# Side-chain swaps in a nanobody against a peptidylprolyl isomerase

The starting design was a nanobody (VHH) modelled with all three CDR loops against a peptidylprolyl isomerase from a bilaterian animal, possibly one domain of a larger protein.

Target sequence: MGVEIETLTPGDGRTFPKKGQRVVVHYVGTLADGKVFDSSRSRGKPFKFKIGHQEVIRGWEEGVAQMSVGQRAKLICSPDYAYGSKGHPGVIPPNATLTFDVDPELC

Starting nanobody: QVQLQESGGGLVQAGGSLRLSCAASGSDVDDYFTTWYRQAPGKQREWVATMISLGPVFYASSVEGRFTLSRDNAKNTVYLQMNSLKPEDTAVYYCNLDQMRLEYWGQGTQVTVSS

Backbone model:
Amino acid sequence: MGVEIETLTPGDGRTFPKKGQRVVVHYVGTLADGKVFDSSRSRGKPFKFKIGHQEVIRGWEEGVAQMSVGQRAKLICSPDYAYGSKGHPGVIPPNATLTFDVDPELC
Amino acid sequence: QVQLQESGGGLVQAGGSLRLSCAASGSDVDDYFTTWYRQAPGKQREWVATMISLGPVFYASSVEGRFTLSRDNAKNTVYLQMNSLKPEDTAVYYCNLDQMRLEYWGQGTQVTVSS
């Protein structure tokens, strides 16, 4: 199990984020039944994090690191690459597989 | 650095109301899931309500219909309106902001409901 990357828009295939680099993304996160549990687009601003600094779930750490400039992809994260057996009360059930439509952008 | 300050707790008679506030600095509250937890003496921390960053709110069954979670983005503050309070609502209430693996907690505010 882990993270699966399903490309929606191909990237340049050569320019990847480096450890410690600030990454700026729009994303939509969905549960297995298709319900949206989180979205940067609904907030009207992108989400920012430093890759390789464990600021995000493991599926994002590994998945976004494999995305090149211009690439938009679905990251399909197994539970242990997401919120695990704990989940998030009321929002994400235990042992949930999460899908994220991730669209990086420059800021 | 993100900091959370809870306020609004106190002593209230059963059937009364209180509004708790959680004011954030260092980040925007609407970037996070905002959760209230509570912990009574000798008990495990209990989930009360969560507002996801999209805005929808989910409540524990014990408080649904009595508590209302809301957000004022201009004041960067989340509110928990607690109506029809019962002695079993007595606890320290904690505000939590959570996004991915980034998590921040307030110090808690005491709510005491007398019969």

Every structure and outcome here was computed, and none was measured in a binding experiment. Residues are numbered sequentially along each chain, not by an antibody scheme.

CDR3 placed Met100 in a hydrophobic pocket lined by the target's Val56, Ile57, Trp60 and Phe100. In CDR1, Asp28, Asp30 and Asp31 formed salt bridges with the target's Lys45, and Asp31 also paired with its Arg43. CDR2 lay along the target's Val36 to Ser39 stretch. The nanobody's Phe33, Trp47, Thr50, Ile52 and Phe58 gathered around the target loop running from His88 to Val91.

Each step made one swap in the template, meaning the best design up to that point.

## Step 1: S53L

Replacing Ser53 in CDR2 with leucine came out behind the starting design in the prediction. The serine had hydrogen-bonded to the target's Asp38 and Arg43. The variant could not be placed reliably, so its contacts were unknown, but a bulkier side chain with no hydroxyl plausibly suited these charged neighbours poorly.

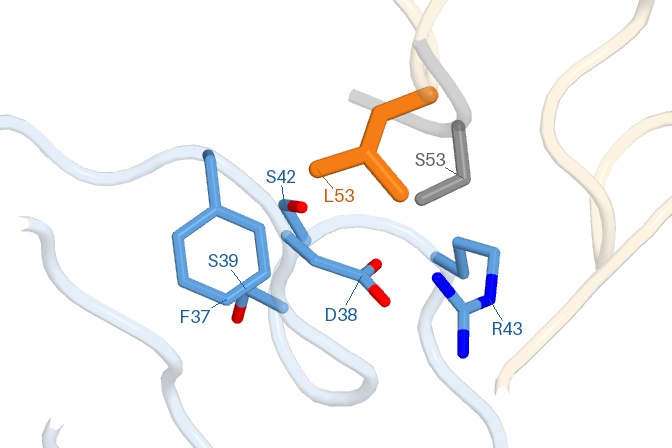
S53L near the target's Asp38 and Arg43, with the old side chain in gray, the new one in orange and target residues in blue. Here and below, any dashes link polar atoms that lie close in one sampled model; the discussion ignores those that don't recur across predictions.

## Step 2: D28V

Valine in place of CDR1's Asp28 also fell behind. The aspartate had formed a salt bridge with the target's Lys45, which an uncharged valine cannot do. That loss was a likely cause, although no dependable pose emerged to support it.

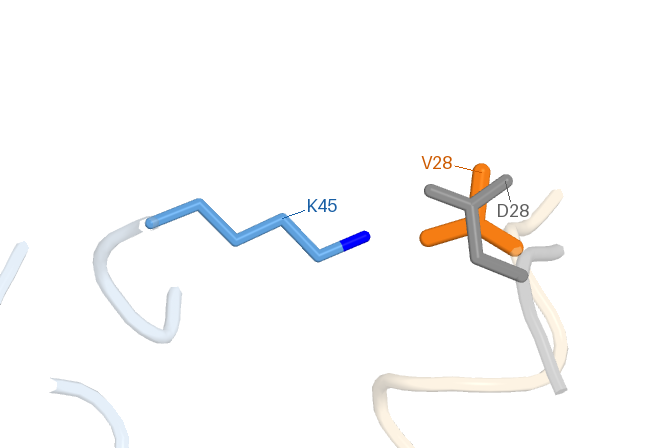
D28V beside the target's Lys45.

## Step 3: M100G

Swapping Met100 in CDR3 for glycine put the design far behind. Methionine had filled the pocket formed by the target's Val56, Ile57, Trp60 and Phe100, and made a backbone hydrogen bond to its Tyr83. The variant's placement was uncertain. Glycine offers no side chain and makes a loop more flexible, so the swap probably removed a major anchor.

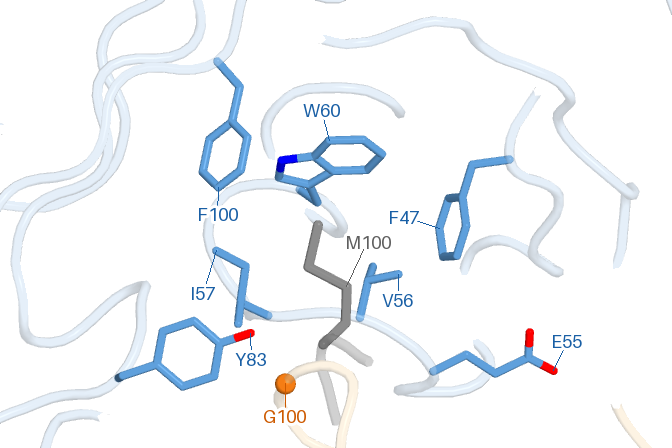
M100G among target residues including Val56, Ile57, Trp60 and Phe100.

## Step 4: D28I

With isoleucine at nanobody position 28, the prediction came out far behind the template. As with valine, the charge that paired with the target's Lys45 was gone and no convincing pose was found. The two results suggested that branched hydrophobic residues were poor substitutes for this aspartate.

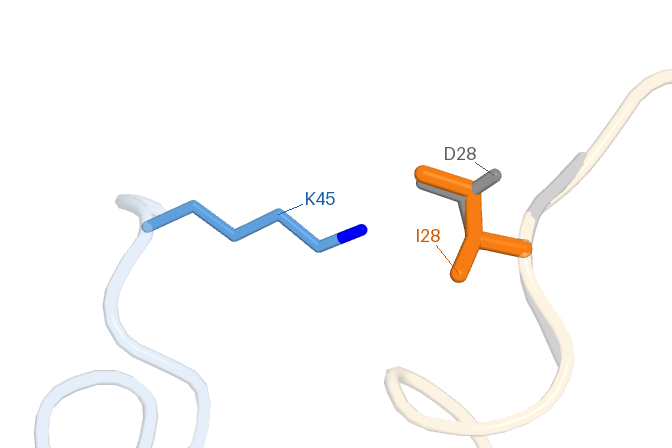
D28I near the target's Lys45, with the variant laid onto the earlier design's pose.

## Step 5: L102D

Changing CDR3's Leu102 to aspartate left the design behind, and the starting sequence remained the template. Leucine had rested against the target's Glu55. An acid beside another acid might have been repelled, but the modelled complex was too uncertain to show this.

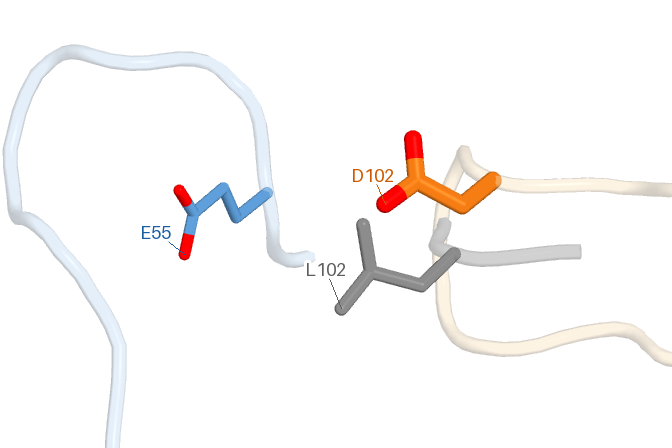
L102D next to the target's Glu55.

## Step 6: L54F

Phenylalanine in place of CDR2's Leu54 came out ahead, and this variant became the template. Leucine had lain against the target's Val36, Phe37, Asp38 and Ser39. The ring kept all of these except Phe37 and reached the target's Ser42.

Elsewhere, the nanobody's Met100 gained contact with target Tyr27 and a backbone-to-backbone hydrogen bond with target Ile57, while its Arg101 lost contact with target Val56. The advantage could have come from the broader ring, from the altered seating of CDR3, or from both.

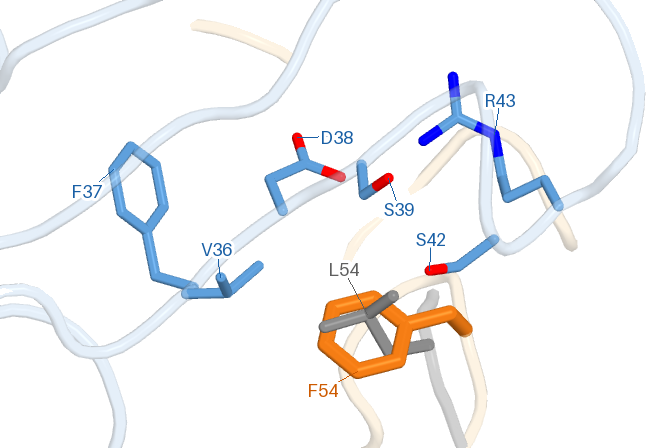
L54F against the target's Val36 to Ser39, Ser42 and Arg43.

## Step 7: T50F

A phenylalanine at Thr50 in CDR2 trailed the new template. Threonine had touched the target's His88 and Val91, whereas the ring met Gly90 and Val91. The nanobody's Trp47 lost its contact with target Pro89 and Gly90, and its Phe58 also lost Gly90. The large ring apparently displaced its neighbours from the loop, at a cost that new CDR3 contacts did not offset.

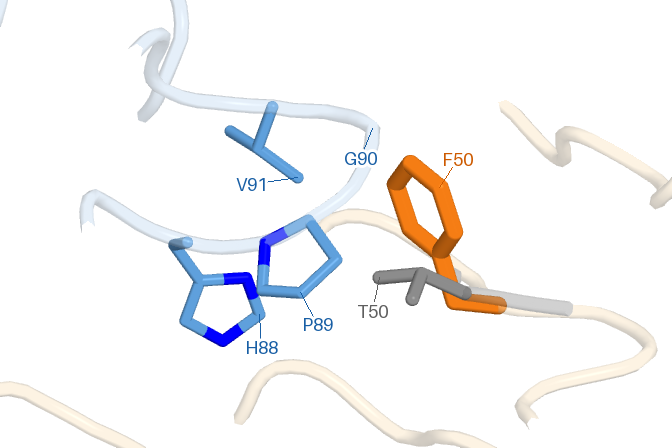
T50F at the target's His88 to Val91 loop.

## Step 8: P56E

Exchanging CDR2's Pro56 for glutamate moved the design ahead in the prediction. Proline had made no consistent contact with the target, while glutamate formed a salt bridge with its Lys35. The nanobody's Phe54 also picked up target Phe37. An unused position seemed to have found a complementary charge, and the template now carried L54F/P56E.

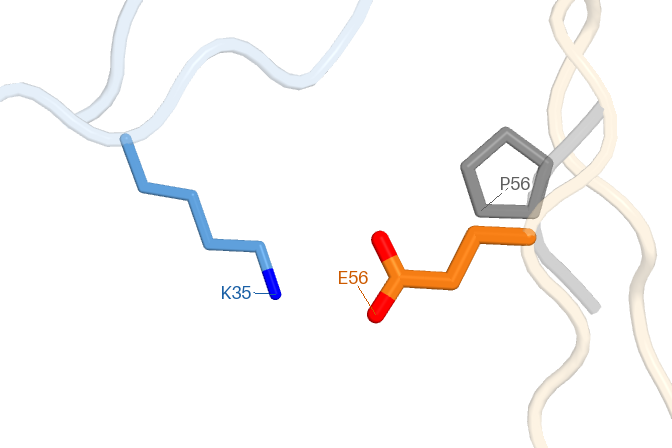
P56E beside the target's Lys35.

## Step 9: F54L

Returning the nanobody's Phe54 to leucine came out about level, so the template kept phenylalanine. Leucine held the contacts with the target's Val36, Phe37 and Asp38 and gave up only Ser42. With Glu56 now in the nanobody, the ring appeared to matter less than in step 6, a reminder that a swap's value can depend on the surrounding sequence.

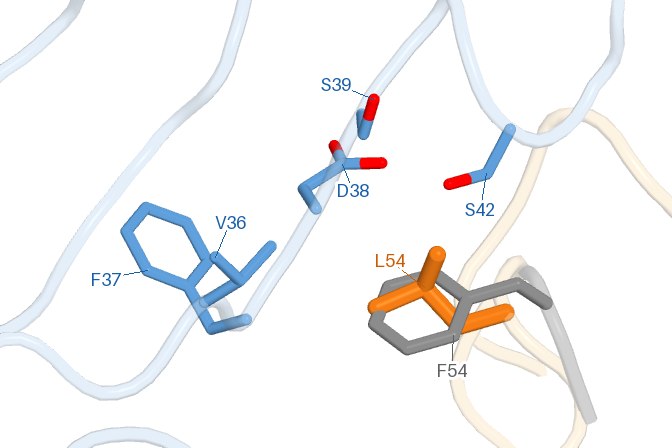
F54L along the target's Val36 to Ser39 and Ser42.

## Step 10: T50F

On the L54F/P56E template, phenylalanine at position 50 landed far behind. The threonine had again sat against the target's His88 and Val91, but this time the variant had no trustworthy pose. Both attempts were consistent with too little room for a ring beside this loop.

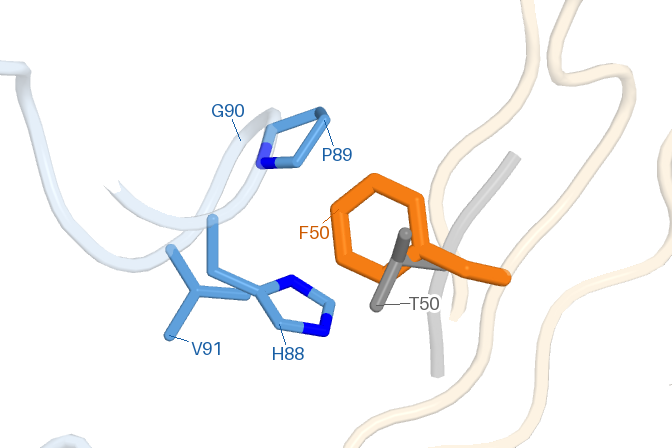
T50F with the target's His88, Pro89, Gly90 and Val91.

## Step 11: L102D

Aspartate at nanobody position 102, tried on this later template, finished roughly even and was not kept. Both leucine and aspartate only grazed the target's Glu55, and the nanobody's Asp98 gained a hydrogen bond and packing with target Tyr83. Position 102 was less engaged than in step 5, which may explain why the charge was now tolerated.

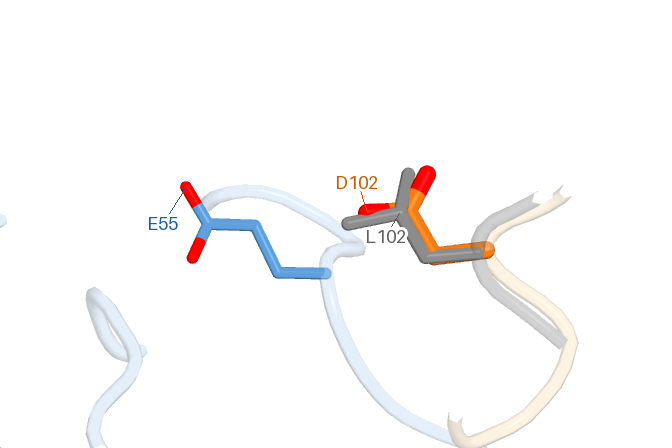
L102D and the target's Glu55.

## Step 12: F33S

The prediction placed serine at CDR1's Phe33 behind the template. The ring had spanned the target's Asp38, His88, Val91 and Ile92, whereas serine only hydrogen-bonded to His88. The nanobody's Thr50 gained a hydrogen bond to the backbone of target Pro89, and its Asp98 switched hydrogen-bond partners from target His88 to Tyr83. These polar contacts apparently could not replace the lost packing.

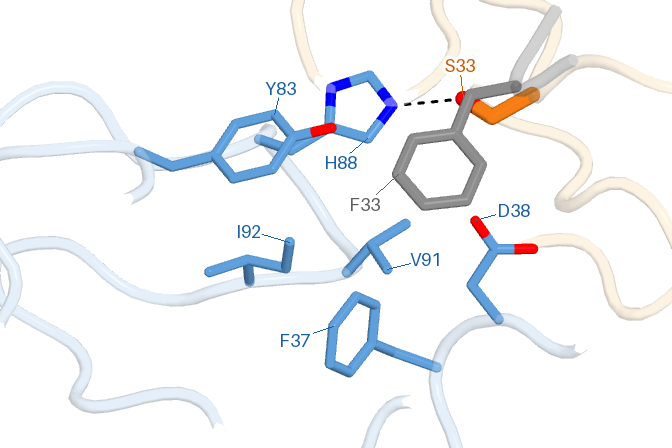
F33S amid target residues including Asp38, His88, Val91 and Ile92.

## Step 13: D30S

Serine in place of CDR1's Asp30 came out ahead, making L54F/P56E/D30S the template. The aspartate had formed a salt bridge with the target's Lys45, while serine merely brushed that lysine and Arg43. The nanobody's Asp98 gained a hydrogen bond to target Tyr83.

The contacts did not readily explain the gain, since that same bond had appeared in step 11 without benefit. One possibility was that, with the nanobody's Asp28 and Asp31 already paired to the lysine, another acid only crowded like charges together.

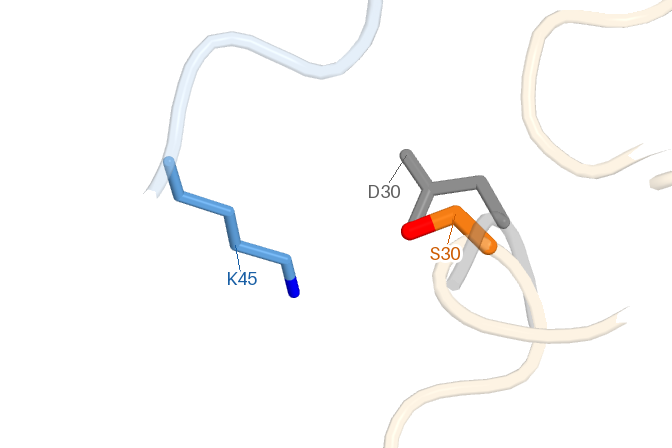
D30S near the target's Lys45.

## Step 14: F54L

Leucine at nanobody position 54 again ran about level with the template, and phenylalanine stayed. As before, leucine covered the target's Val36, Phe37 and Asp38 without reaching Ser42, and this time the nanobody's Asp98 added packing against target Tyr83. Either hydrophobic side chain seemed adequate in this background.

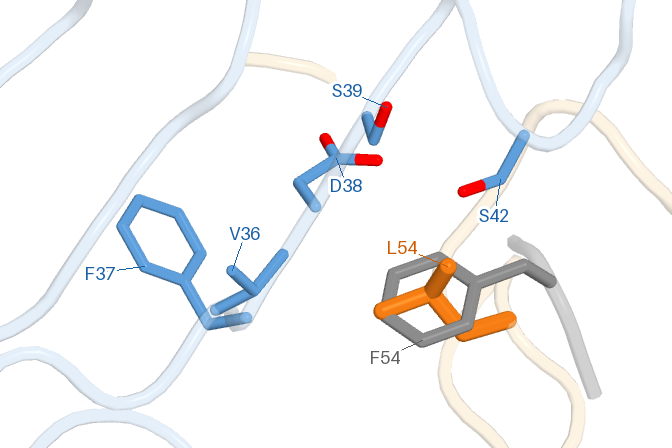
F54L beside target residues including Val36, Phe37, Asp38 and Ser42.

## Step 15: F33M

Methionine at the nanobody's Phe33 came out neither ahead nor behind, leaving the template unchanged. It kept the target's His88 and Val91, lost Phe37, Asp38 and Ile92, and added Tyr83. The nanobody's Tyr37 and Thr50 also made new contacts with target Pro89. A long, flexible hydrophobic side chain seemed able to find a different but comparable fit.

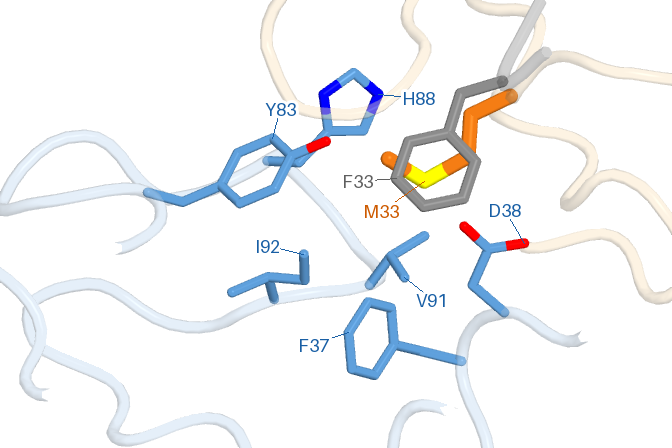
F33M with target residues including Tyr83, His88 and Val91.

## Step 16: F33P

Proline at the same position dropped the design far behind. No reliable arrangement of the complex was predicted. Proline lacks the reach that let phenylalanine stretch from the target's Phe37 to its Ile92, and it restricts the backbone and removes an amide hydrogen, so it may also have distorted the end of CDR1.

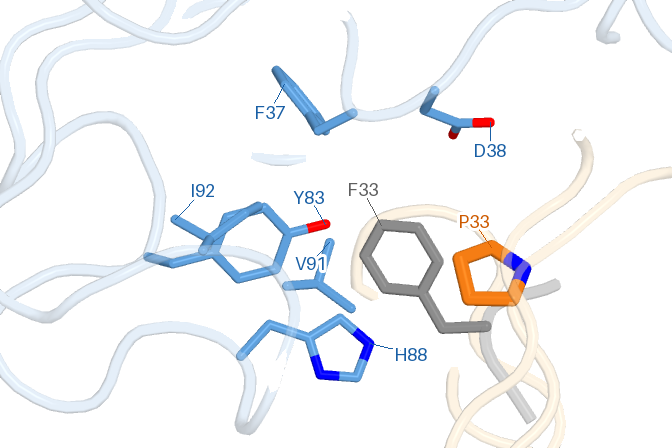
F33P near the target's Phe37, Asp38, Tyr83, His88, Val91 and Ile92.

## Step 17: F58W

Enlarging CDR2's Phe58 to tryptophan came out behind. The new ring kept the target's Gly90 and Val91 and reached its Lys35, but the salt bridge between that lysine and the nanobody's Glu56 disappeared. Although other nanobody residues gained contacts with target Tyr83 and Pro89, disturbing the charge pair probably cost more than these returned.

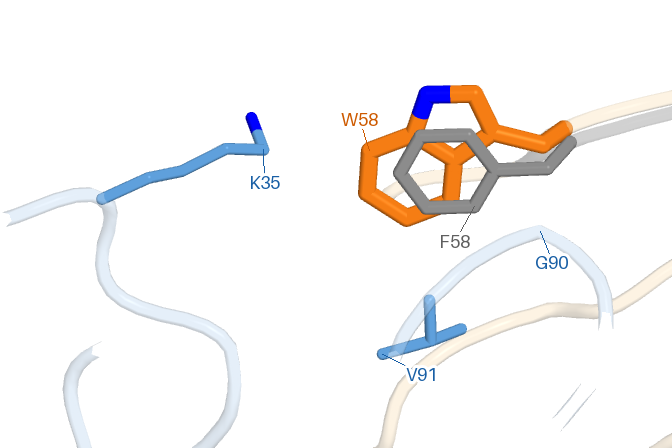
F58W with the target's Lys35, Gly90 and Val91.

## Step 18: F33L

Leucine in place of the nanobody's Phe33 finished behind the template. It touched only the target's His88, losing Phe37, Asp38, Val91 and Ile92. Taken with the methionine result, this suggested that the site needed reach as well as hydrophobicity, and that the shorter, branched leucine fell short.

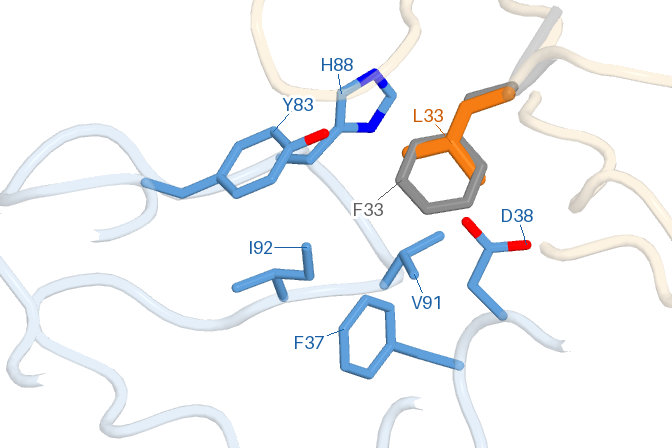
F33L among target residues including Phe37, His88, Val91 and Ile92.

## Step 19: S30M

Swapping the nanobody's Ser30 for methionine ended in a near tie, and serine was retained. Methionine lay against the target's Arg43 and Lys45, which serine had scarcely reached, yet the added contact brought no predicted advantage. This fitted the idea that step 13 owed more to removing the aspartate than to serine itself.

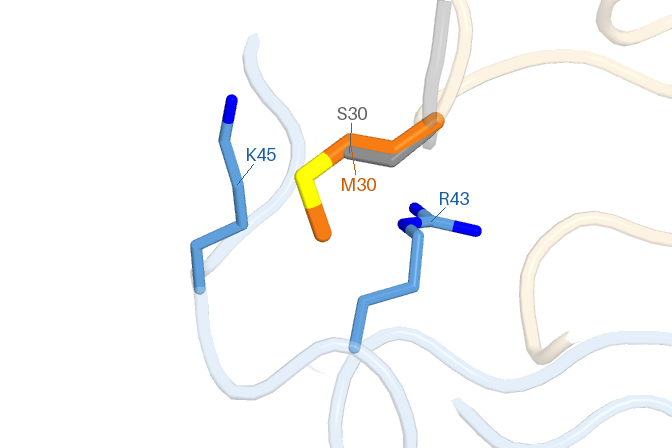
S30M beside the target's Arg43 and Lys45.

## The final design: D30S/L54F/P56E

Final nanobody: QVQLQESGGGLVQAGGSLRLSCAASGSDVSDYFTTWYRQAPGKQREWVATMISFGEVFYASSVEGRFTLSRDNAKNTVYLQMNSLKPEDTAVYYCNLDQMRLEYWGQGTQVTVSS

The best design carried D30S/L54F/P56E and came out far ahead of the start in the prediction. Its interface was modelled with moderate confidence, and whether it really binds remained unknown.

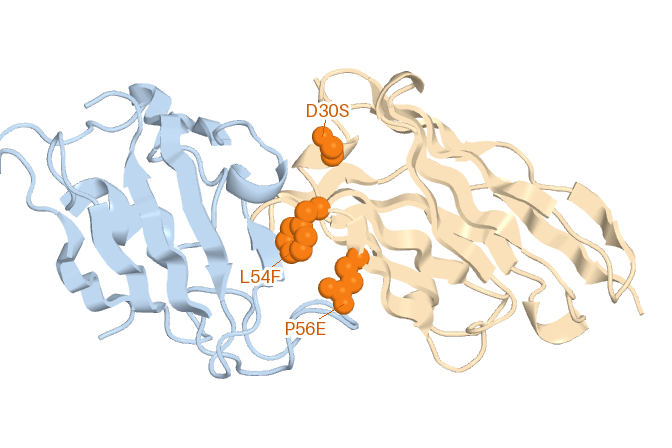
The whole final complex, with the target in pale blue, the nanobody in pale orange and the D30S/L54F/P56E side chains as orange spheres.

## What this target wants from a binder

The predictions favored a hydrophobic centre built on the binder's Met100, in the pocket around target Trp60, and a far-reaching nonpolar residue at binder position 33, against target His88 and Val91. Phenylalanine or methionine served at 33, while serine, leucine and especially proline fell behind, as did glycine at 100. At binder position 54, phenylalanine led at first, but leucine matched it in later templates.

Around that centre, they favored well-placed polar partners: the binder's Asp28 for target Lys45, its Glu56 for target Lys35, and its Ser53 for target Asp38 and Arg43. The binder's Asp31 also held salt bridges but was never varied. Binder position 30 did better uncharged, and an acid at 102 offered no gain.

The swaps to avoid were hydrophobic replacements at binder positions 28 and 53 and added bulk at 50 and 58, where threonine and phenylalanine were preferred. Larger rings there made new contacts in the models, but their neighbours lost existing ones.